# Designing an antibody Fv against a bacterial DUF4031 protein

The target is a bacterial DUF4031 domain-containing protein, possibly a single domain of it: MSVYVDEPFMESRGKRWAHLTADSAEELHAFAELLGLLRQSFQTTPGKPWKDHYDVTESTRERAIGMGAIPESSKGGVERRSKARRQARERP

The starting antibody Fv has these heavy and light variable domains: VH: QVQLVQSGAEVKKPGASVKVSCKASGYTYTKYLMHWVRQAPGQGLEWMGWIIFVLGRTNFAQIFQGRVTLTRDTSISTAYMDLNRLKSDDTAVYYCARETMSFIGGKWIMNEVWGAGTTVTVSS VL: DIQMTQSPSSLSASVGDRVTITCQASQDVFDLLNWYQQQPGKAPKLLIYDASNLYTGVPSRFSGSGSGTDFTFTISSLQPEDIGTYYCQQGRRGYTFGGGTKLEIK

This is the structural model for those sequences.
Amino acid sequence: MSVYVDEPFMESRGKRWAHLTADSAEELHAFAELLGLLRQSFQTTPGKPWKDHYDVTESTRERAIGMGAIPESSKGGVERRSKARRQARERP
Amino acid sequence: QVQLVQSGAEVKKPGASVKVSCKASGYTYTKYLMHWVRQAPGQGLEWMGWIIFVLGRTNFAQIFQGRVTLTRDTSISTAYMDLNRLKSDDTAVYYCARETMSFIGGKWIMNEVWGAGTTVTVSS
Amino acid sequence: DIQMTQSPSSLSASVGDRVTITCQASQDVFDLLNWYQQQPGKAPKLLIYDASNLYTGVPSRFSGSGSGTDFTFTISSLQPEDIGTYYCQQGRRGYTFGGGTKLEIK
Repeated sequence: MSVYVDEPFMESRGKRWAHLTADSAEELHAFAELLGLLRQSFQTTPGKPWKDHYDVTESTRERAIGMGAIPESSKGGVERRSKARRQARERP
Repeated sequence: QVQLVQSGAEVKKPGASVKVSCKASGYTYTKYLMHWVRQAPGQGLEWMGWIIFVLGRTNFAQIFQGRVTLTRDTSISTAYMDLNRLKSDDTAVYYCARETMSFIGGKWIMNEVWGAGTTVTVSS
Repeated sequence: DIQMTQSPSSLSASVGDRVTITCQASQDVFDLLNWYQQQPGKAPKLLIYDASNLYTGVPSRFSGSGSGTDFTFTISSLQPEDIGTYYCQQGRRGYTFGGGTKLEIK
């Protein structure tokens, strides 16, 4: 079970942003709390658990890596999440 | 307020091992980092590693890889630092420090609590 | 590991003086840089976290600035209780401390 951060994907008002994701919601929320992120900043879409994430600034991303989060390329992150999407759709 | 209570001073011979404990008193919140930092007499601070208390996941400074083990017992709110194959230059004060972080009122708030330190003396 | 070069290693100043201490990181640490004070025989105390945030209860005469590799810690008007050794610490990778700056009052 692992926690991931992708490459920064967007710049907004002088900050670069990335996604914090995980293999499970439980680990995602636990790791986010360690980083000081509020639960209300959690991004989720009903019926699409592969989209679950927190948005993090570049410096929060670096803190996460220092705490054991796995950095992933944008391509690698898309592939991992696409696999999770296919698996979720194949379930009854 | 959380207090960190560390085990007592140790005197060891070269080649031995030492285990220092750090007990959190008060409320037991488990989603934090416990850092271990040492300071040799007259020297600066040296970070040894951390443990994520709730997960048990660890990370170590390179110079301590293979010699240091960090563990915890969640039932008694205690973290442990084991250092083996002791040398005379391992003589130091060993600190535990608990770090939590939260985002409140639009600002990052860090909370950090230090133990009083445990003196380990390694002499022949 | 990221190395931290702290300057000066020691300094002596008078009450009321402005004091400046610097740290340089061997690689980019973003704003993940803390400042500590340690008085003899005591555990370190956090003063500034993430380059510029004042820790709860720390007097406003203490401040920090910088990002990337170059960081500055300032005491705007030195007080007698500010003696001790000051350390920077990066929090990106390996949590490395600087070598320290021993501050004495003239």

The site considered here spans helical target residues E27, A30, F31, E33, L34, L35, E58, S59, E62, R63, I65, G66 and M67, and loop residues M1, G36, L38 and G68. Residues marked heavy or light belong to the antibody, and numbering is sequential along each chain.

Every structure and binding outcome here is computed, not measured. The starting design, which the predictions cannot place reliably on the target, serves as the first running best.

## Step 1: heavy L33P

For heavy L33P, in CDR-H1, the predicted call is worse. Neither version settles into a dependable pose, so contacts cannot explain the result. Proline restricts the backbone and removes an amide hydrogen, which may suit this position poorly. Leucine stays.

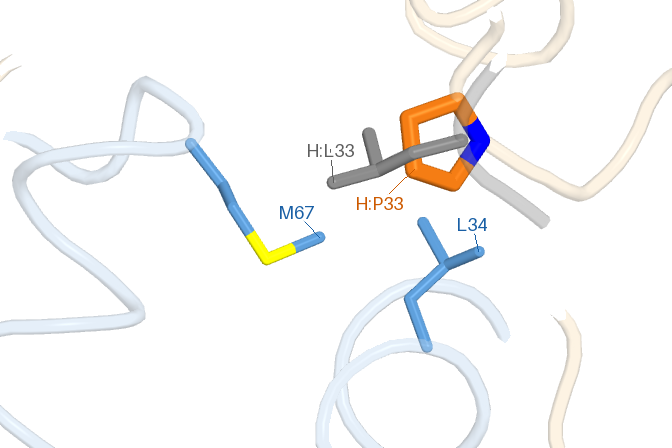
Heavy L33P with target L34 and M67, showing the old side chain in gray, the new one in orange and target residues in blue. The close-ups each come from a single predicted structure, whose polar contacts are dashed; some don't hold up in repeat predictions, and the text doesn't count them.

## Step 2: heavy L55F

Heavy L55F, in CDR-H2, is predicted to be strongly affinity-enhancing. With leucine there is no reliable pose, whereas phenylalanine lies against target E27, A30 and F31. A broad, flat ring probably covers this helical surface better than a branched side chain, with the small A30 leaving room and F31 offering a hydrophobic partner. This variant becomes the running best.

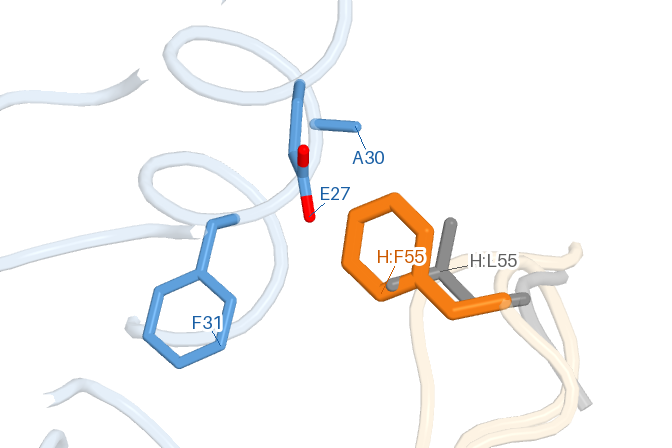
Heavy L55F with target E27, A30 and F31.

## Step 3: heavy Y29F

The predicted affinity of the heavy Y29F variant comes out far behind the running best. In CDR-H1, tyrosine both rests against target E33 and hydrogen-bonds to it. Phenylalanine keeps the packing but lacks the hydroxyl, and the bond disappears.

The effects spread. Heavy F103 loses its backbone hydrogen bond with target G36, heavy I52 leaves target L34, and heavy W108 shifts from target L35 to L37 and L38. The hydroxyl appears to help hold the wider interface in position, and tyrosine is retained.

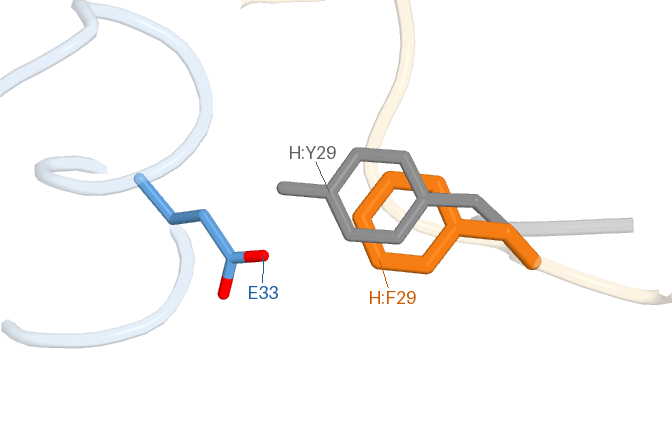
Heavy Y29F with target E33.

## Step 4: heavy R57K

When introduced into this binder, heavy R57K improves predicted binding to the target. Arginine at this CDR-H2 position forms a salt bridge with target E27. Lysine instead lies against target M1 and G68. Heavy I52 and F55 also gain contact with target M1, and heavy W108 with target L37, while heavy K31 loses its salt bridge to target E33.

Both side chains are positive, so shape is the likelier explanation: the slimmer lysine may let the loop settle around target M1. Salt bridges exposed to water can be worth less than such packing. The change is carried forward.

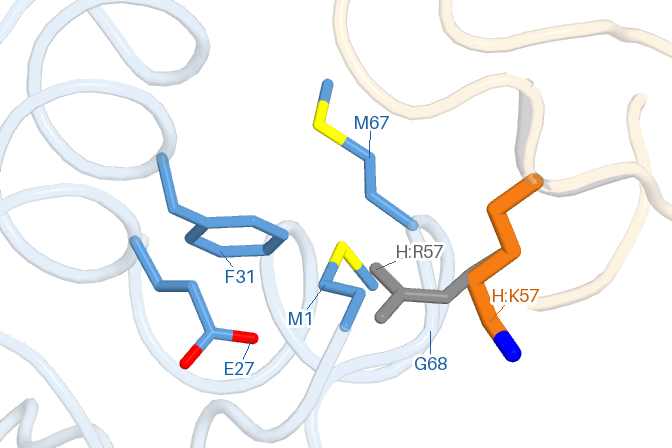
Heavy R57K with target M1, E27, F31, M67 and G68.

## Step 5: heavy Y32W

When heavy Y32W is introduced into the running best, predicted binding is weakened. Both the old and new CDR-H1 rings only graze target L34, so the larger one adds no useful contact. Meanwhile, heavy L33 loses target M67, and the backbone bond between heavy F103 and target G36 breaks. The extra bulk probably disturbs neighboring loop residues. Tyrosine stays.

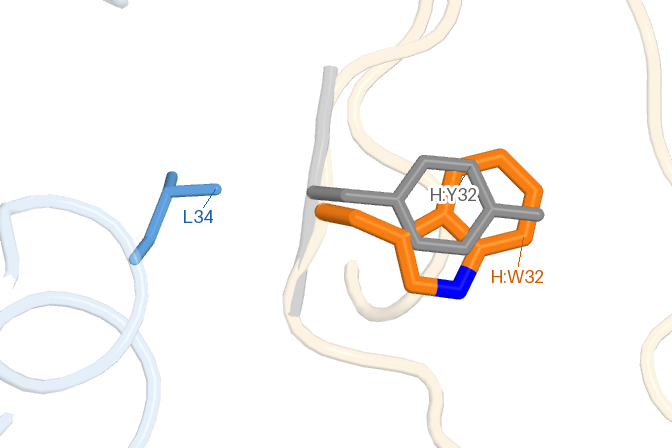
Heavy Y32W with target L34.

## Step 6: light L32V

The binder with light L32V is predicted to underperform the running best. Leucine in CDR-L1 packs against target E62 and R63, whose charged tips sit on hydrocarbon stems. Valine, one carbon shorter, only brushes R63 and seems to lack the necessary reach. Heavy I52 also loses contact with target M67. Leucine is kept.

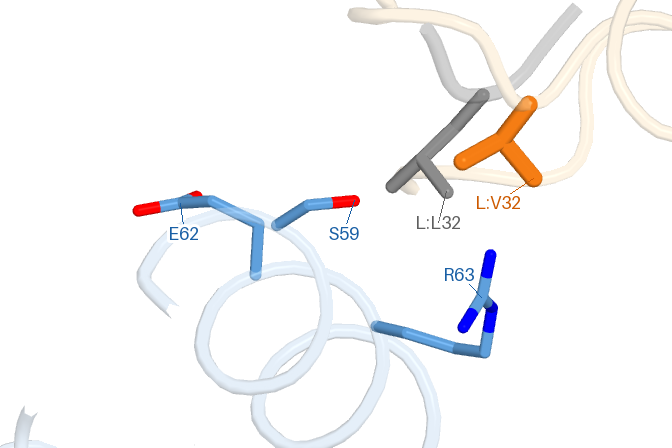
Light L32V with target S59, E62 and R63.

## Step 7: heavy F55L

For heavy F55L, the predicted call is far worse. Phenylalanine now touches target M1, E27, A30 and F31, and restoring leucine leaves the complex without a dependable pose, even with heavy K57 present. This mirrors step 2 and supports the inference that the ring anchors CDR-H2. Phenylalanine stays.

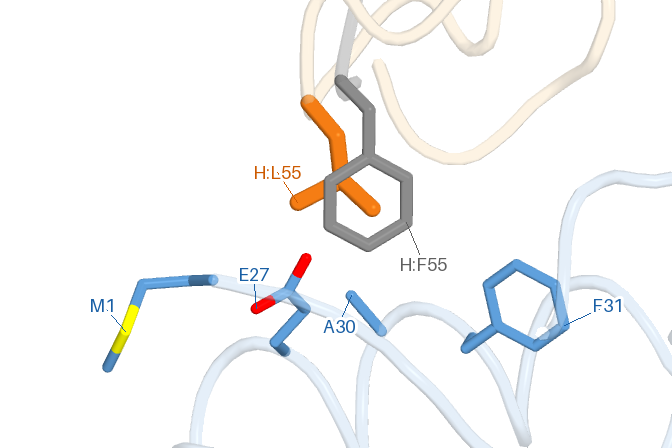
Heavy F55L with target M1, E27, A30 and F31.

## Step 8: heavy M101L and heavy W108L

Heavy M101L and heavy W108L, made together in CDR-H3, are predicted to be affinity-enhancing. Heavy M101 contacts target L35 and G36, while its replacement contacts L35 and R63. Heavy W108 lies against target G36 and L37, while its replacement only skims L35 and R63.

The less flexible leucine at 101 may fit better between the target helices, or removing the bulky tryptophan may give the loop room. Neither change is tested alone, so the credit cannot be divided. Both enter the running best.

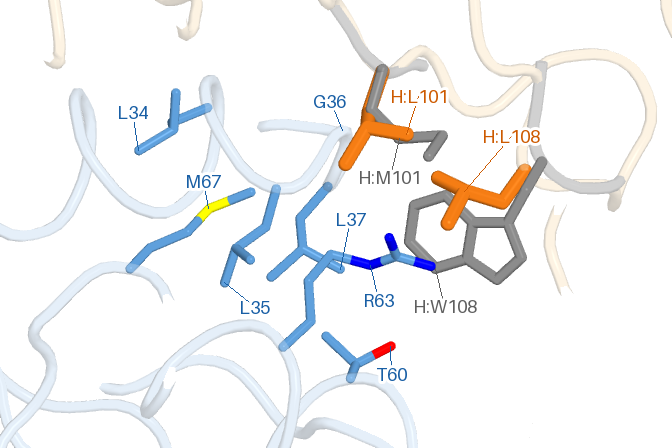
Heavy M101L and W108L with target L34, L35, G36, L37, T60, R63 and M67.

## Step 9: light G94Y

The predicted affinity of the light G94Y variant comes out about even with the running best. Neither residue at this CDR-L3 position makes lasting contact with the target. Elsewhere, heavy W50 gains a hydrogen bond to the backbone of target G66 and heavy I52 loses target M67, shifts that may offset each other. Glycine is retained.

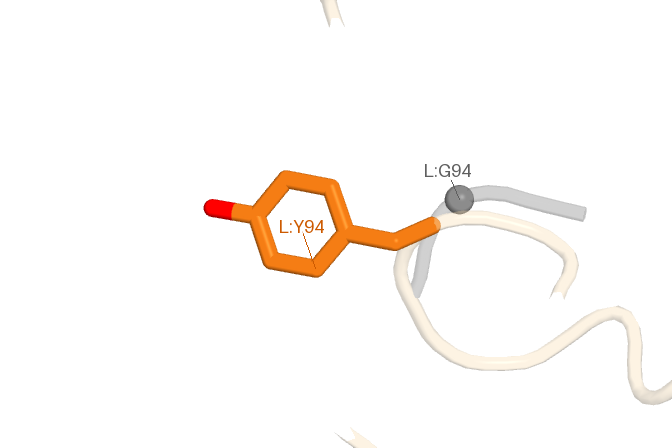
Light G94Y, with no target residue near enough to draw.

## Step 10: heavy K107Q

When introduced into this binder, heavy K107Q has little effect on predicted binding. Neither lysine nor glutamine engages the target steadily from this part of CDR-H3, which probably explains why the charge is dispensable. The change is not kept.

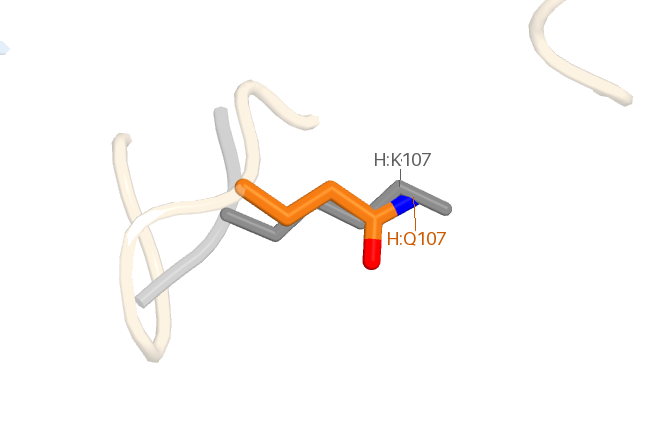
Heavy K107Q, with no target residue near enough to draw.

## Step 11: heavy K31V

When heavy K31V is introduced into the running best, predicted binding is essentially unchanged. Lysine in CDR-H1 rests against target A30 and E33, and valine against E33 and L34. The lysine's salt bridge was already lost in step 4, so this looks like an even exchange of packing. Lysine stays.

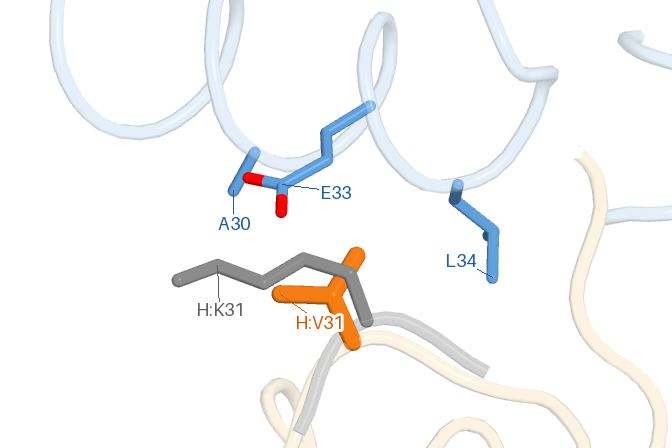
Heavy K31V with target A30, E33 and L34.

## Step 12: heavy E99H and light F30N

The binder with heavy E99H and light F30N is predicted to roughly match the running best. In CDR-H3, glutamate and histidine alike only graze target M67. In CDR-L1, phenylalanine lies against target E58 and E62, whereas asparagine just brushes E62. The ring's contact may be worth little on this acidic surface, although compensation between the changes cannot be excluded. Neither is kept.

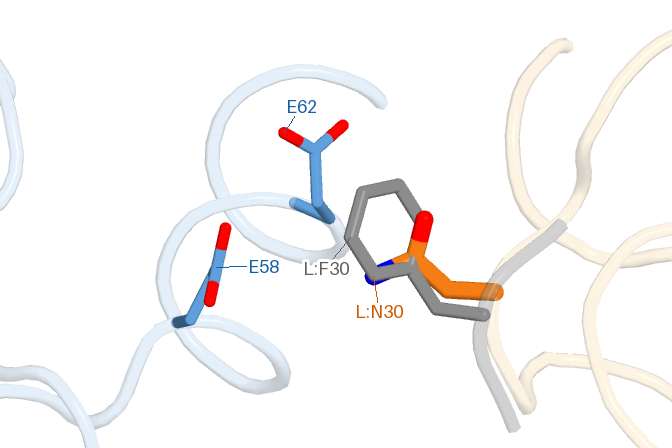
Light F30N with target E58 and E62.

## Step 13: heavy T100V

For heavy T100V, the predicted call is no clear difference. Valine replaces a hydroxyl with a methyl group while preserving the branched shape, and neither CDR-H3 residue holds a contact with the target. The hydroxyl seems to matter little here, unlike that of heavy Y29. Threonine remains.

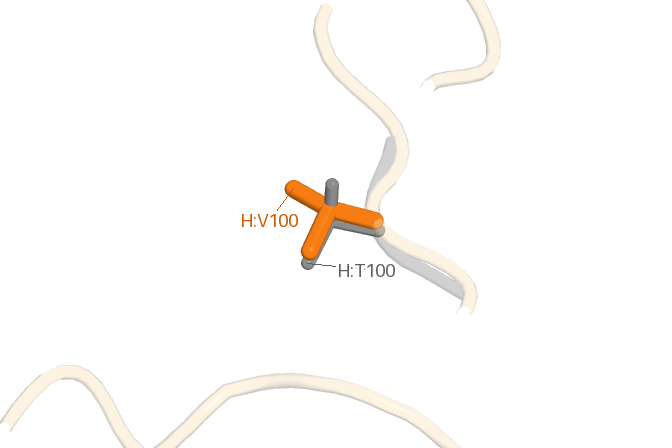
Heavy T100V, with no target residue near enough to draw.

## Step 14: heavy S102G and light D31F

Heavy S102G and light D31F together are predicted to be about affinity-neutral. Serine and glycine in CDR-H3 both make only glancing contact with target G36. In CDR-L1, aspartate hydrogen-bonds to target S59, while phenylalanine finds no steady partner. Heavy I52 also loses target M67. These contacts appear expendable in this combination, and neither change is adopted.

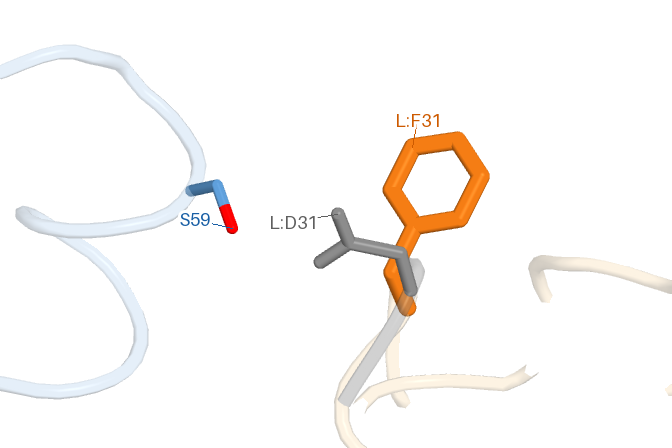
Light D31F with target S59.

## Step 15: light Y95G

The predicted affinity of the light Y95G variant comes out roughly level with the running best. This CDR-L3 tyrosine only brushes target M67, and glycine makes no steady contact. Even a large ring apparently contributes little when it scarcely reaches the target. Tyrosine stays.

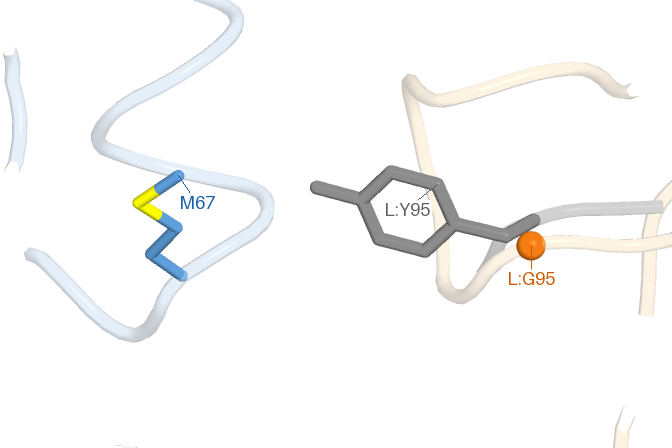
Light Y95G with target M67.

## Step 16: heavy F103W

When introduced into this binder, heavy F103W leaves predicted binding about the same. Both CDR-H3 residues pack against target G36 and form a backbone-to-backbone hydrogen bond with it. The larger ring trades target L38 for L37, plausibly an equivalent hydrophobic contact. Phenylalanine is retained.

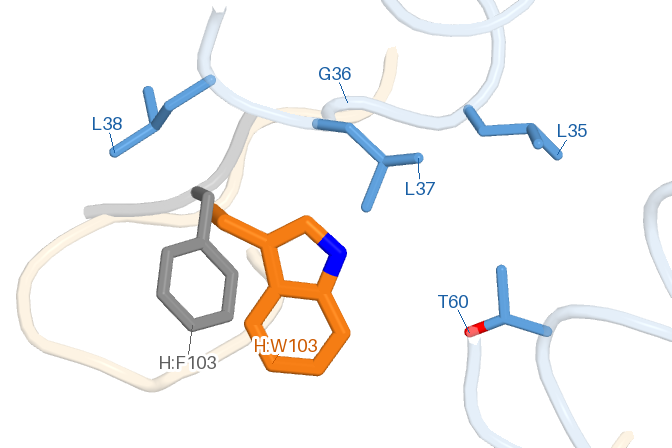
Heavy F103W with target L35, G36, L37, L38 and T60.

## The final design

The best design overall is that of step 8, carrying heavy L55F, R57K, M101L and W108L with an unchanged light chain. It is predicted to bind far better than the start, and its interface is modelled with confidence.

Its sequences are: VH: QVQLVQSGAEVKKPGASVKVSCKASGYTYTKYLMHWVRQAPGQGLEWMGWIIFVFGKTNFAQIFQGRVTLTRDTSISTAYMDLNRLKSDDTAVYYCARETLSFIGGKLIMNEVWGAGTTVTVSS VL: DIQMTQSPSSLSASVGDRVTITCQASQDVFDLLNWYQQQPGKAPKLLIYDASNLYTGVPSRFSGSGSGTDFTFTISSLQPEDIGTYYCQQGRRGYTFGGGTKLEIK

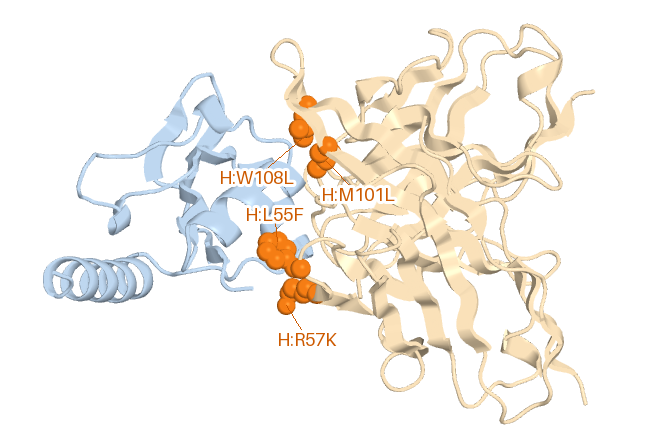
The whole final complex, with the target in pale blue, the binder in pale orange and side chains that differ from the start as orange spheres.

## What this target wants from a binder

The predictions most strongly favor an aromatic ring at heavy 55, against target M1, E27, A30 and F31, and a tyrosine at heavy 29 to hydrogen-bond with target E33. They prefer lysine to arginine at heavy 57, beside target M1 and G68. Nearby, hydrophobic heavy L33, W50 and I52 gather around target M67.

In CDR-H3, they favor leucines at heavy 101 and 108 as a pair, near target L35 and R63. Heavy 103 accepts phenylalanine or tryptophan. Its backbone bond to target G36 seems worth preserving, since both changes that break it weaken predicted binding.

On the light chain, they favor leucine's reach at position 32, against target E62 and R63. Light R92 and R93 form salt bridges with target E62, and light D50 with target R63, though their importance is untested.

The predictions argue against leucine at heavy 55, removing the hydroxyl at heavy 29, tryptophan at heavy 32, proline at heavy 33 and shortening light 32 to valine. Changes at positions without steady target contact, such as heavy 100, heavy 107 and light 94, bring no predicted gain.